# Substitutions in a minibinder against Staphylococcus aureus GroEL

The target is the molecular chaperone GroEL from Staphylococcus aureus.

Target sequence: MQFDRGYQSPYMVTDSDKMVAELERPYILVTDKKISSFQDILPLLEQVVQSNRPILIVADEVEGDALTNIVLNRMRGTFTAVAVKAPGFGDRRKAMLEDLAILTGAQVITDDLGLDLKDASIDMLGTASKVEVTKDNTTVVDGDR

Starting binder sequence: RIYFVRENLENLTTEELEELAEFSLRKYEEFKEKAPNDPLAASLAKKFKEMYEMAMEVLAERQ

Folding the sequences together gives this model.
């Protein structure tokens, strides 16, 4: 699956020569929520770190303290996360997030289902064999792997 | 670990704190130069400066 969303910051790349983020066997967070506070996702991210796997974060937007801490961890080498905006707009966004969740085995974290990021667990994350994120695009290879 | 707050820094060895301080200062200088043209770089510079100051404060308390 490929969609027209690139990384939210070039500081998230894993290959600075190609300016791409290549994630091997990533977890995939699928949400329609805006993520501004790193503390709101910290319990989930601590579970992901224990797995030694990177994470793709698909959200309305990752901003502020959350964005800063994701980049900080990338630069320290302690944890790799890449943030992209949810694909589509308006009514199409919900459908595209559901398609991504089905492909990856993720549970969409949304108020529509009464789900909150603070209570999310690693079991709600999708998986893939590989994710490639460029400036302009995200490509998910072999979902639910 | 992945959230750099004062409480977590107090658990590091003196050598680890010195390494964190050196790293944080180097990254502060790097992002400070980019900050006028990049709001995220400005936020990172501020964060790295805060990390440096916290590490130095903990080191000073160990004297």
């Amino acid at each position: 699956m490929q969609f027209d969303r690139g990384y939210q910051s070039p500081y998230m790349v894993t290959d600075s020569d190609k300016m791409v983020a290549e994630l091997e066997r990533p977890y995939i967070l699928v949400t329609d929520k805006k993520i501004s506070s790193f503390q709101d996702i910290l319990p989930l991210l601590e579970q992901v770190v224990q797995s030694n796997r990177p994470i793709l974060i698909v959200a309305d937007e990752v901003e502020g303290d959350a964005l800063t801490n994701i980049v900080l961890n990338r630069m320290r080498g302690t944890f790799t996360a890449v943030a992209v905006k949810a694909p589509g707009f308006g009514d199409r966004r919900k459908a595209m997030l559901e398609d991504l969740a089905i492909l990856t085995g993720a549970q969409v974290i949304t108020d529509d289902l009464g789900l909150d990021l603070k209570d999310a667990s690693i079991d709600m994350l999708g998986t893939a064999s590989k994710v490639e994120v460029t400036k302009d695009n995200t490509t998910v290879v072999d979902g639910d792997r | 670990r992945i959230y750099f707050v004062r409480e977590n820094l107090e658990n590091l060895t003196t050598e680890e704190l010195e390494e964190l301080a050196e790293f944080s200062l180097r990254k502060y200088e790097e992002f400070k130069e980019k900050a006028p043209n990049d709001p995220l770089a400005a936020s990172l510079a501020k964060k790295f400066k805060e990390m440096y100051e916290m590490a130095m404060e903990v080191l000073a308390e160990r004297q």

All structures and outcomes here come from computation, with none measured in an assay.

## Step 1: K47->Q

K47->Q is predicted to bind much worse than the starting design. Binder K47, in helix 3, lies against target T68, whereas the glutamine variant has no reliable modelled pose. Lysine's length or charge may matter here, although this contact alone hardly explains so large an effect. The starting sequence remains the working design.

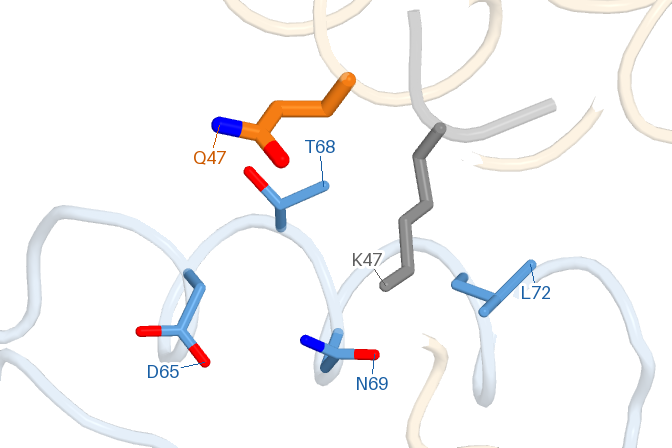
K47->Q is shown near target D65, T68, N69 and L72, with the old side chain gray, the new one orange and target residues blue. Each close-up shows one of several predicted models, with close polar atoms joined by dashes; only those that persist from model to model count as bonds in the text.

## Step 2: F4->Q

With F4->Q, predicted affinity is lower. In the binder's N-terminal loop, F4 rests against target L72 and R76, while glutamine makes no lasting contact. Binder I2 also loses its backbone hydrogen bond to target N73, and binder Y3 leaves target Q39 and N69. The ring probably helps seat the loop, and new contacts from helix 3 do not compensate. F4 stays.

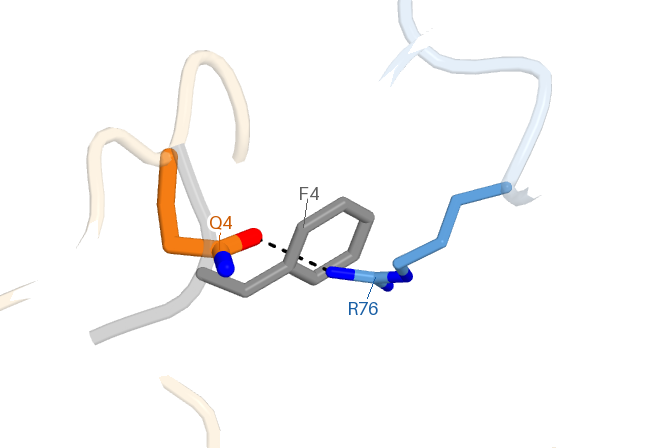
F4->Q is shown beside target R76, with the old binder superposed on the new pose.

## Step 3: D38->I and A41->M

Together, D38->I and A41->M are expected to reduce affinity sharply. Binder D38, in a loop, hydrogen-bonds to target Y11, which A41 in helix 3 only grazes. The variant cannot be placed on the target with confidence. Isoleucine cannot form that side-chain bond and methionine may crowd the tyrosine, but their effects cannot be separated. Both are discarded.

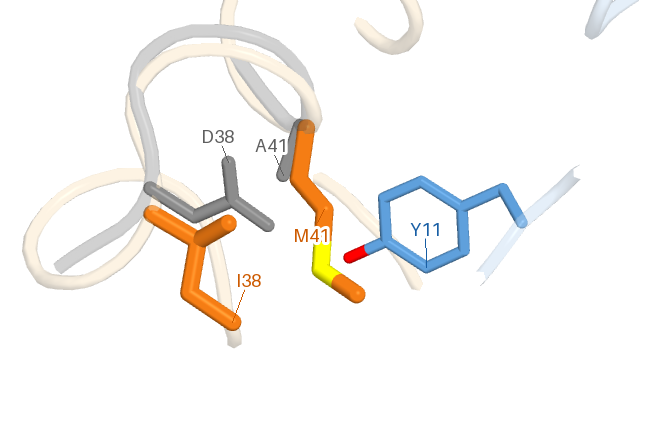
D38->I and A41->M are shown near target Y11, with the variant overlaid on the earlier design's pose.

## Step 4: N11->K

N11->K is predicted to bind better and becomes the working design. Neither residue at this position in binder helix 1 makes sustained contact with the target. Elsewhere, binder F23 gains target M75, and binder Y3 loses target N69. These shifts offer no clear explanation; an indirect effect through charge or helix stability is possible.

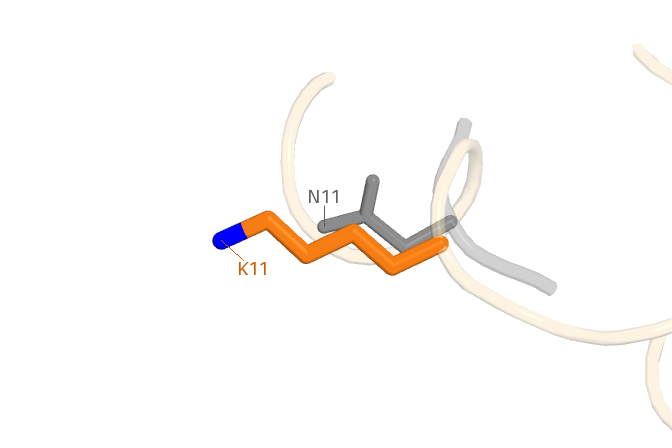
N11->K is shown with no target residue near enough to draw.

## Step 5: M51->W

Predicted affinity falls with M51->W. Binder M51, in helix 3, contacts target L72, and tryptophan extends this to R76. Binder R1 gains a backbone hydrogen bond to target R76 and binder Y3 regains target N69, but binder F4 loses target L72. The bulky indole may displace F4, so that added contacts come with a poorer fit. M51 is retained.

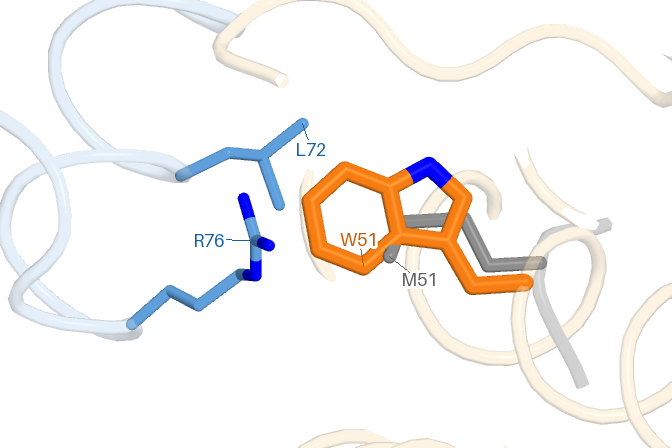
M51->W is shown with target L72 and R76.

## Step 6: Y3->L and K47->N

The pair Y3->L and K47->N is expected to reduce affinity. In the N-terminal loop, binder Y3 contacts target F38, Q39 and L42, and leucine gives up Q39. Binder K47 now spans target T68 and L72, of which asparagine keeps only L72. Binder S43 gains a hydrogen bond to target T68. Either shortened side chain could account for the decline, and neither is adopted.

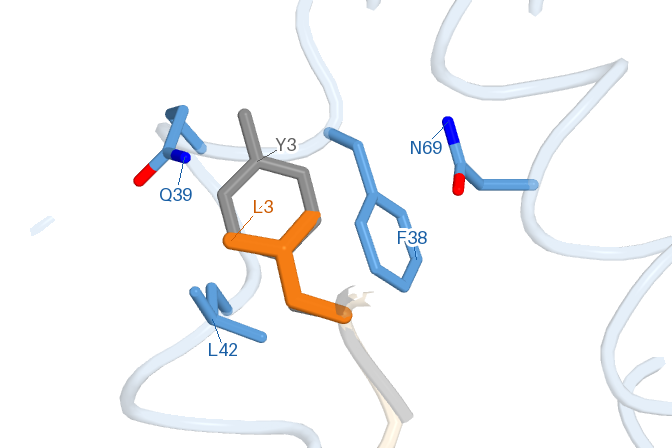
Y3->L is shown with target F38, Q39, L42 and N69.

## Step 7: F31->M

F31->M is expected to enhance affinity. At this position in binder helix 2, phenylalanine and methionine both contact target Y11 and M75, and after the substitution binder L44 also reaches M75. A flexible nonpolar chain may fit between these residues more easily than a rigid ring, letting helix 3 settle closer. M31 joins K11 in the working design.

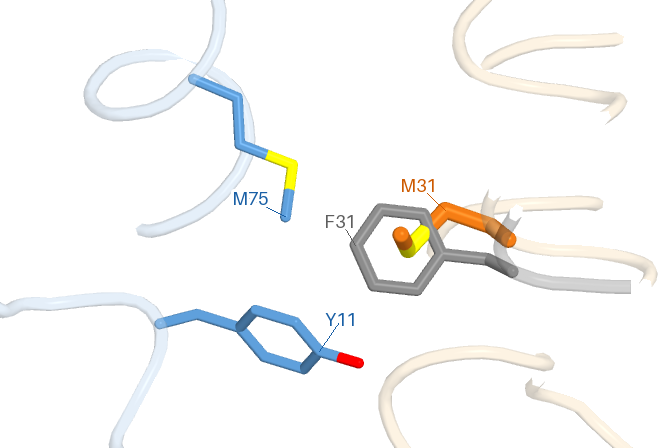
F31->M is shown with target Y11 and M75.

## Step 8: S43->E

The S43->E variant is predicted to bind worse. Serine and glutamate in binder helix 3 both merely brush target T68, and binder K47 gains a contact with that threonine. The contacts do not explain the decline, though a carboxylate at the interface edge may be costly without a partner. Serine is kept.

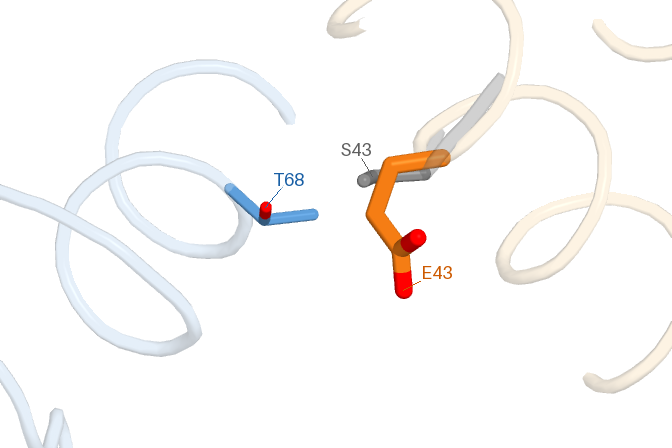
S43->E is shown beside target T68.

## Step 9: L40->N

Predicted affinity is much lower with L40->N. Binder L40, in helix 3, nestles against target Y11 and L67, and the asparagine variant yields no trustworthy pose. An amide probably suits this hydrophobic patch poorly, since it must shed water to approach it. The substitution is dropped.

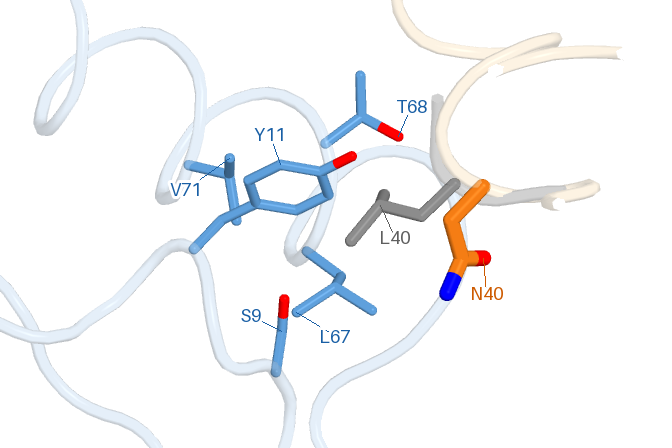
L40->N is overlaid on the earlier design's pose, near target S9, Y11, L67, T68 and V71.

## Step 10: Y3->S

Y3->S is expected to reduce affinity greatly. Binder Y3 covers target F38, Q39 and L42, whereas with serine the model finds no dependable binding arrangement. A small polar group may be a poor neighbor for the nonpolar F38 and L42, although this substitution cannot distinguish size from polarity. The working design keeps Y3.

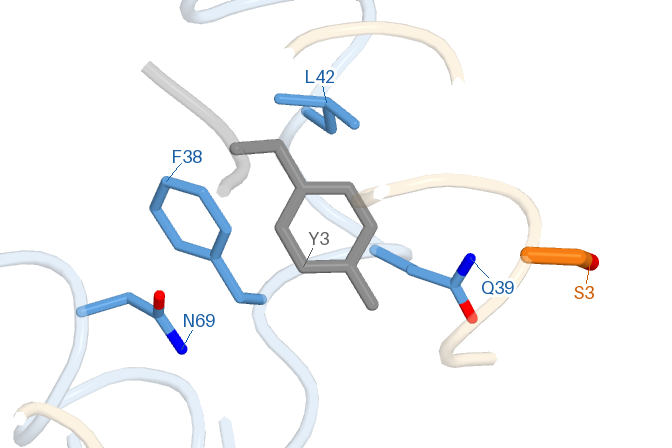
Y3->S is overlaid on the earlier design's pose, near target F38, Q39, L42 and N69.

## Step 11: I2->A

With I2->A, the binder is predicted to bind far worse. From the N-terminal loop, binder I2 sits among target F38, L42, L45, E46, V49 and N73. Alanine keeps the backbone hydrogen bond to N73 and touches target F79, but loses the rest. Helix 3 gains contacts with target T68, while binder F23 leaves target M75. Filling this largely hydrophobic pocket appears to matter beyond the backbone bond, and I2 stays.

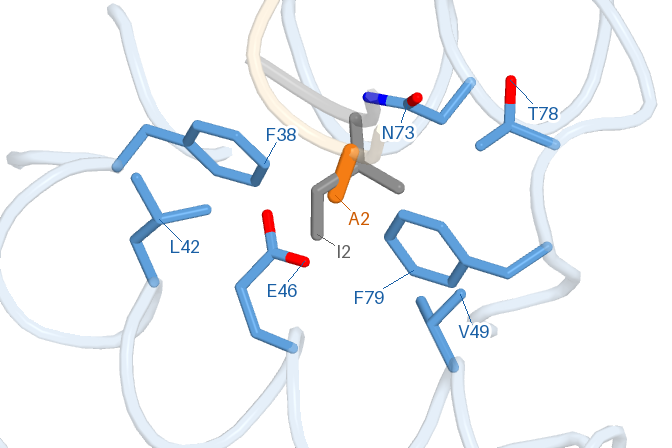
I2->A is shown with target F38, L42, E46, V49, N73, T78 and F79.

## Step 12: Y3->V

Y3->V lowers predicted affinity. Valine retains target L42 but loses F38 and Q39, and binder I2 no longer rests against target N73. Branching close to the backbone may disturb how the loop presents I2 to its pocket. Valine is not carried forward.

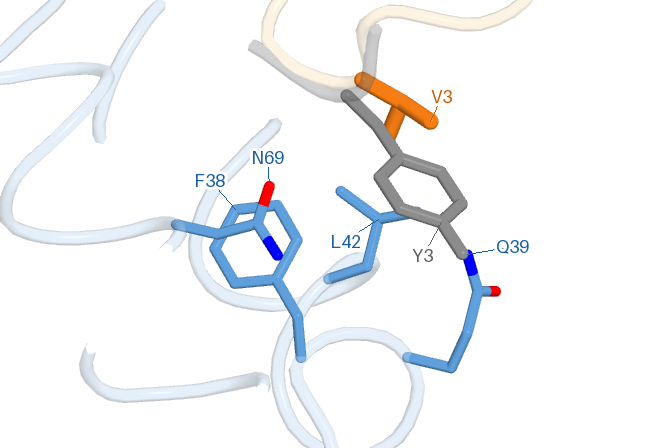
Y3->V is shown with target F38, Q39, L42 and N69.

## Step 13: R1->M and E19->D

Predicted affinity is higher with R1->M and E19->D, and both enter the working design. Binder position 1 only skims target N73 and T78 before and after, as does position 19, in helix 2, with target R76. One substitution removes a positive charge and the other shortens an acidic side chain. The contacts do not explain the gain, and neither can be credited alone.

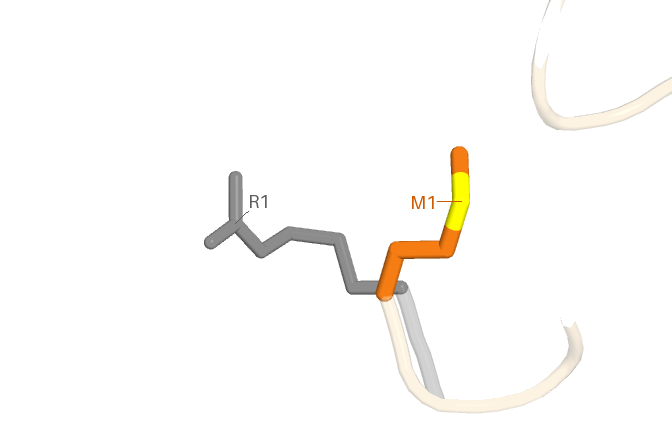
R1->M is shown with no target residue within drawing distance.

## Step 14: K27->R and L40->M

K27->R with L40->M leaves predicted affinity about the same. In binder helix 2, K27 hardly reaches target M75, whereas arginine lies against it and hydrogen-bonds to its backbone. Binder M40 keeps target Y11 and L67 and adds T68 and V71. Binder D38 also leans on target Y11, while binder L44 loses target T68. Methionine's tolerance, unlike asparagine's, suggests that position 40 needs nonpolar character. Neither substitution is kept.

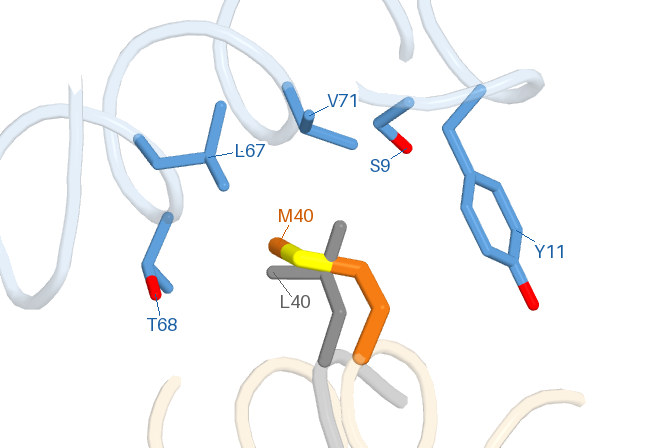
L40->M is shown with target S9, Y11, L67, T68 and V71.

## Step 15: K27->R

On its own, K27->R is predicted to bind about as well as the working design. Arginine again hydrogen-bonds to the backbone of target M75, which binder K27 scarcely meets. Such a bond may do little more than replace one to water. The result also suggests that L40->M was roughly neutral in the preceding pair. K27 remains.

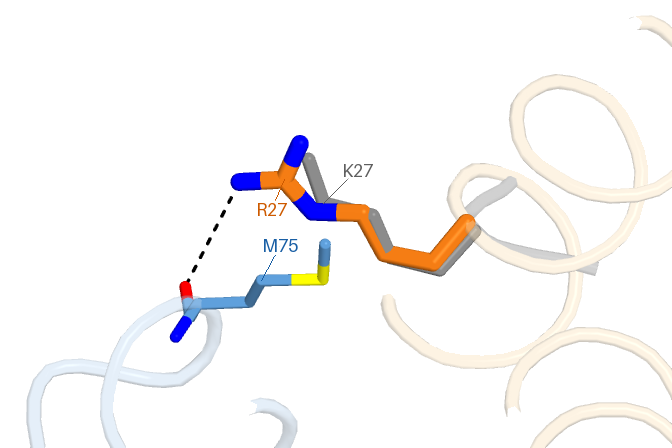
K27->R is shown beside target M75.

## Step 16: L20->N and F48->I

A large drop in predicted affinity follows L20->N and F48->I. Position 20, in binder helix 2, is only marginally in touch with target R76 either way. In helix 3, binder F48 bridges target L72 and M75, but isoleucine reaches only L72. Binder K47 loses target L72, and binder F4 gains target R76. The missing ring may be responsible, but a polar residue at position 20 could also unsettle the fold. Both are rejected.

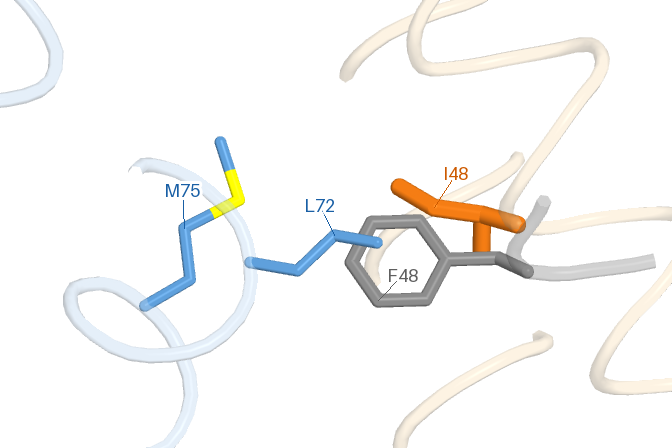
F48->I is shown with target L72 and M75.

## Step 17: M1->H and D38->F

Combining M1->H and D38->F is expected to reduce affinity. Histidine, like binder M1, stays at the fringe of target N73 and T78. Phenylalanine loses the hydrogen bond from binder D38 to target Y11 and finds no stable contact instead. As in step 3, removing that bond accompanies a decline, but a second substitution again clouds the cause. The working design is unchanged.

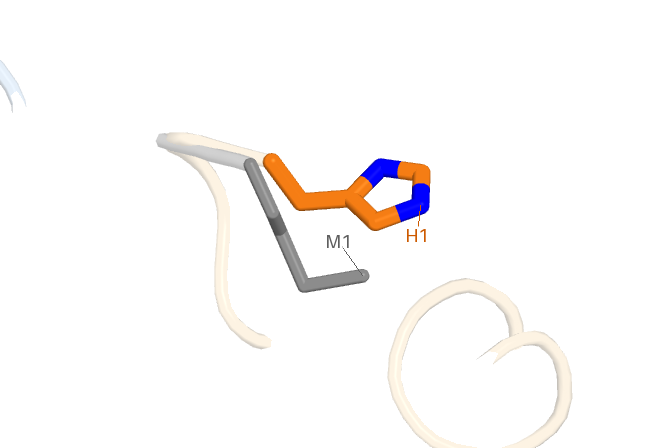
M1->H is shown without target residues, none being close enough.

## Step 18: Y3->A

Predicted affinity is essentially unchanged by Y3->A. Alanine keeps target L42 and gives up F38 and Q39, so the contacts of the binder's tyrosine ring appear dispensable. Valine has the same partner yet is predicted to bind worse, and serine much worse. Branching and polarity may therefore matter more than lost bulk, although those variants preceded R1->M and E19->D. Y3 is retained.

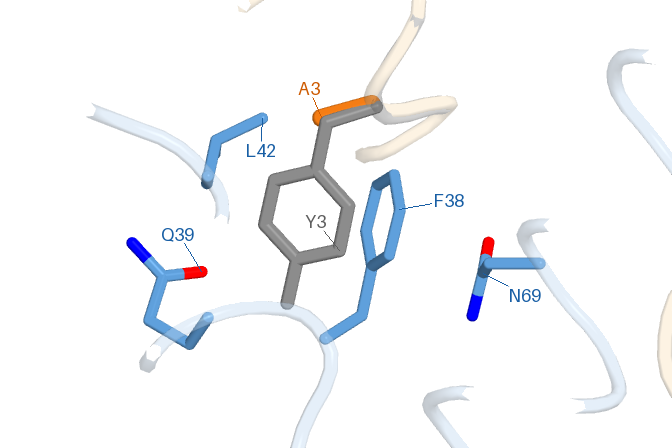
Y3->A is shown with target F38, Q39, L42 and N69.

## Step 19: L44->F

L44->F is predicted to bind much worse and is discarded. Binder L44, in helix 3, contacts target Y11, T68, V71 and L72, and phenylalanine loses L72. Binder I2 also loses target F38, L42 and L45, while binder M1 moves onto target F38, L45 and E46. The larger ring probably shifts the binder enough to draw I2 partly out of its pocket.

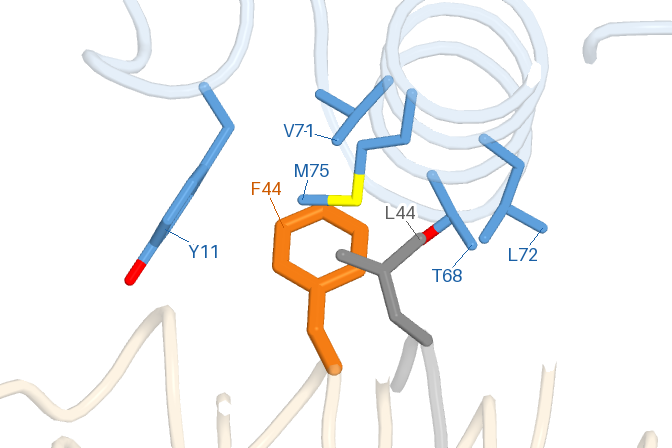
L44->F is shown with target Y11, T68, V71, L72 and M75.

## The final design

The best design carries R1->M, N11->K, E19->D and F31->M. Its modelled interface is confident, and its predicted affinity is much higher than that of the starting design.

Final binder sequence: MIYFVRENLEKLTTEELEDLAEFSLRKYEEMKEKAPNDPLAASLAKKFKEMYEMAMEVLAERQ

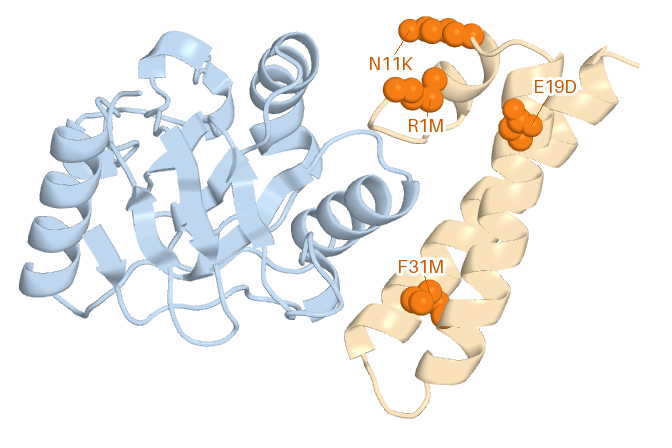
The whole final complex is shown with the target pale blue, the binder pale orange and side chains that differ from the start as orange spheres.

## What the target wants from a binder

The predictions favor closely fitted nonpolar side chains on a mostly helical target surface. Binder I2 fills the pocket around target F38, L42, L45 and V49, with its backbone hydrogen-bonded to target N73. Binder F4, F48 and M51 gather around target L72, and binder F23 covers target M75 and R76. Near target Y11, the predictions favor methionine over phenylalanine at binder position 31, leucine or methionine at 40, and leucine at 44.

Among polar binder residues, they support K47 beside target T68 and L72 and, less certainly, D38 bonded to target Y11. Position 3 accepts tyrosine or alanine. K11 and the M1 and D19 pair are also favored, despite little or no direct contact.

The predictions argue against shrinking binder I2, placing amides at 4, 40 or 47, and using serine or valine at 3, glutamate at 43, or larger rings at 44 and 51. Extra contacts alone, as with W51 or R27, do not ensure higher predicted affinity.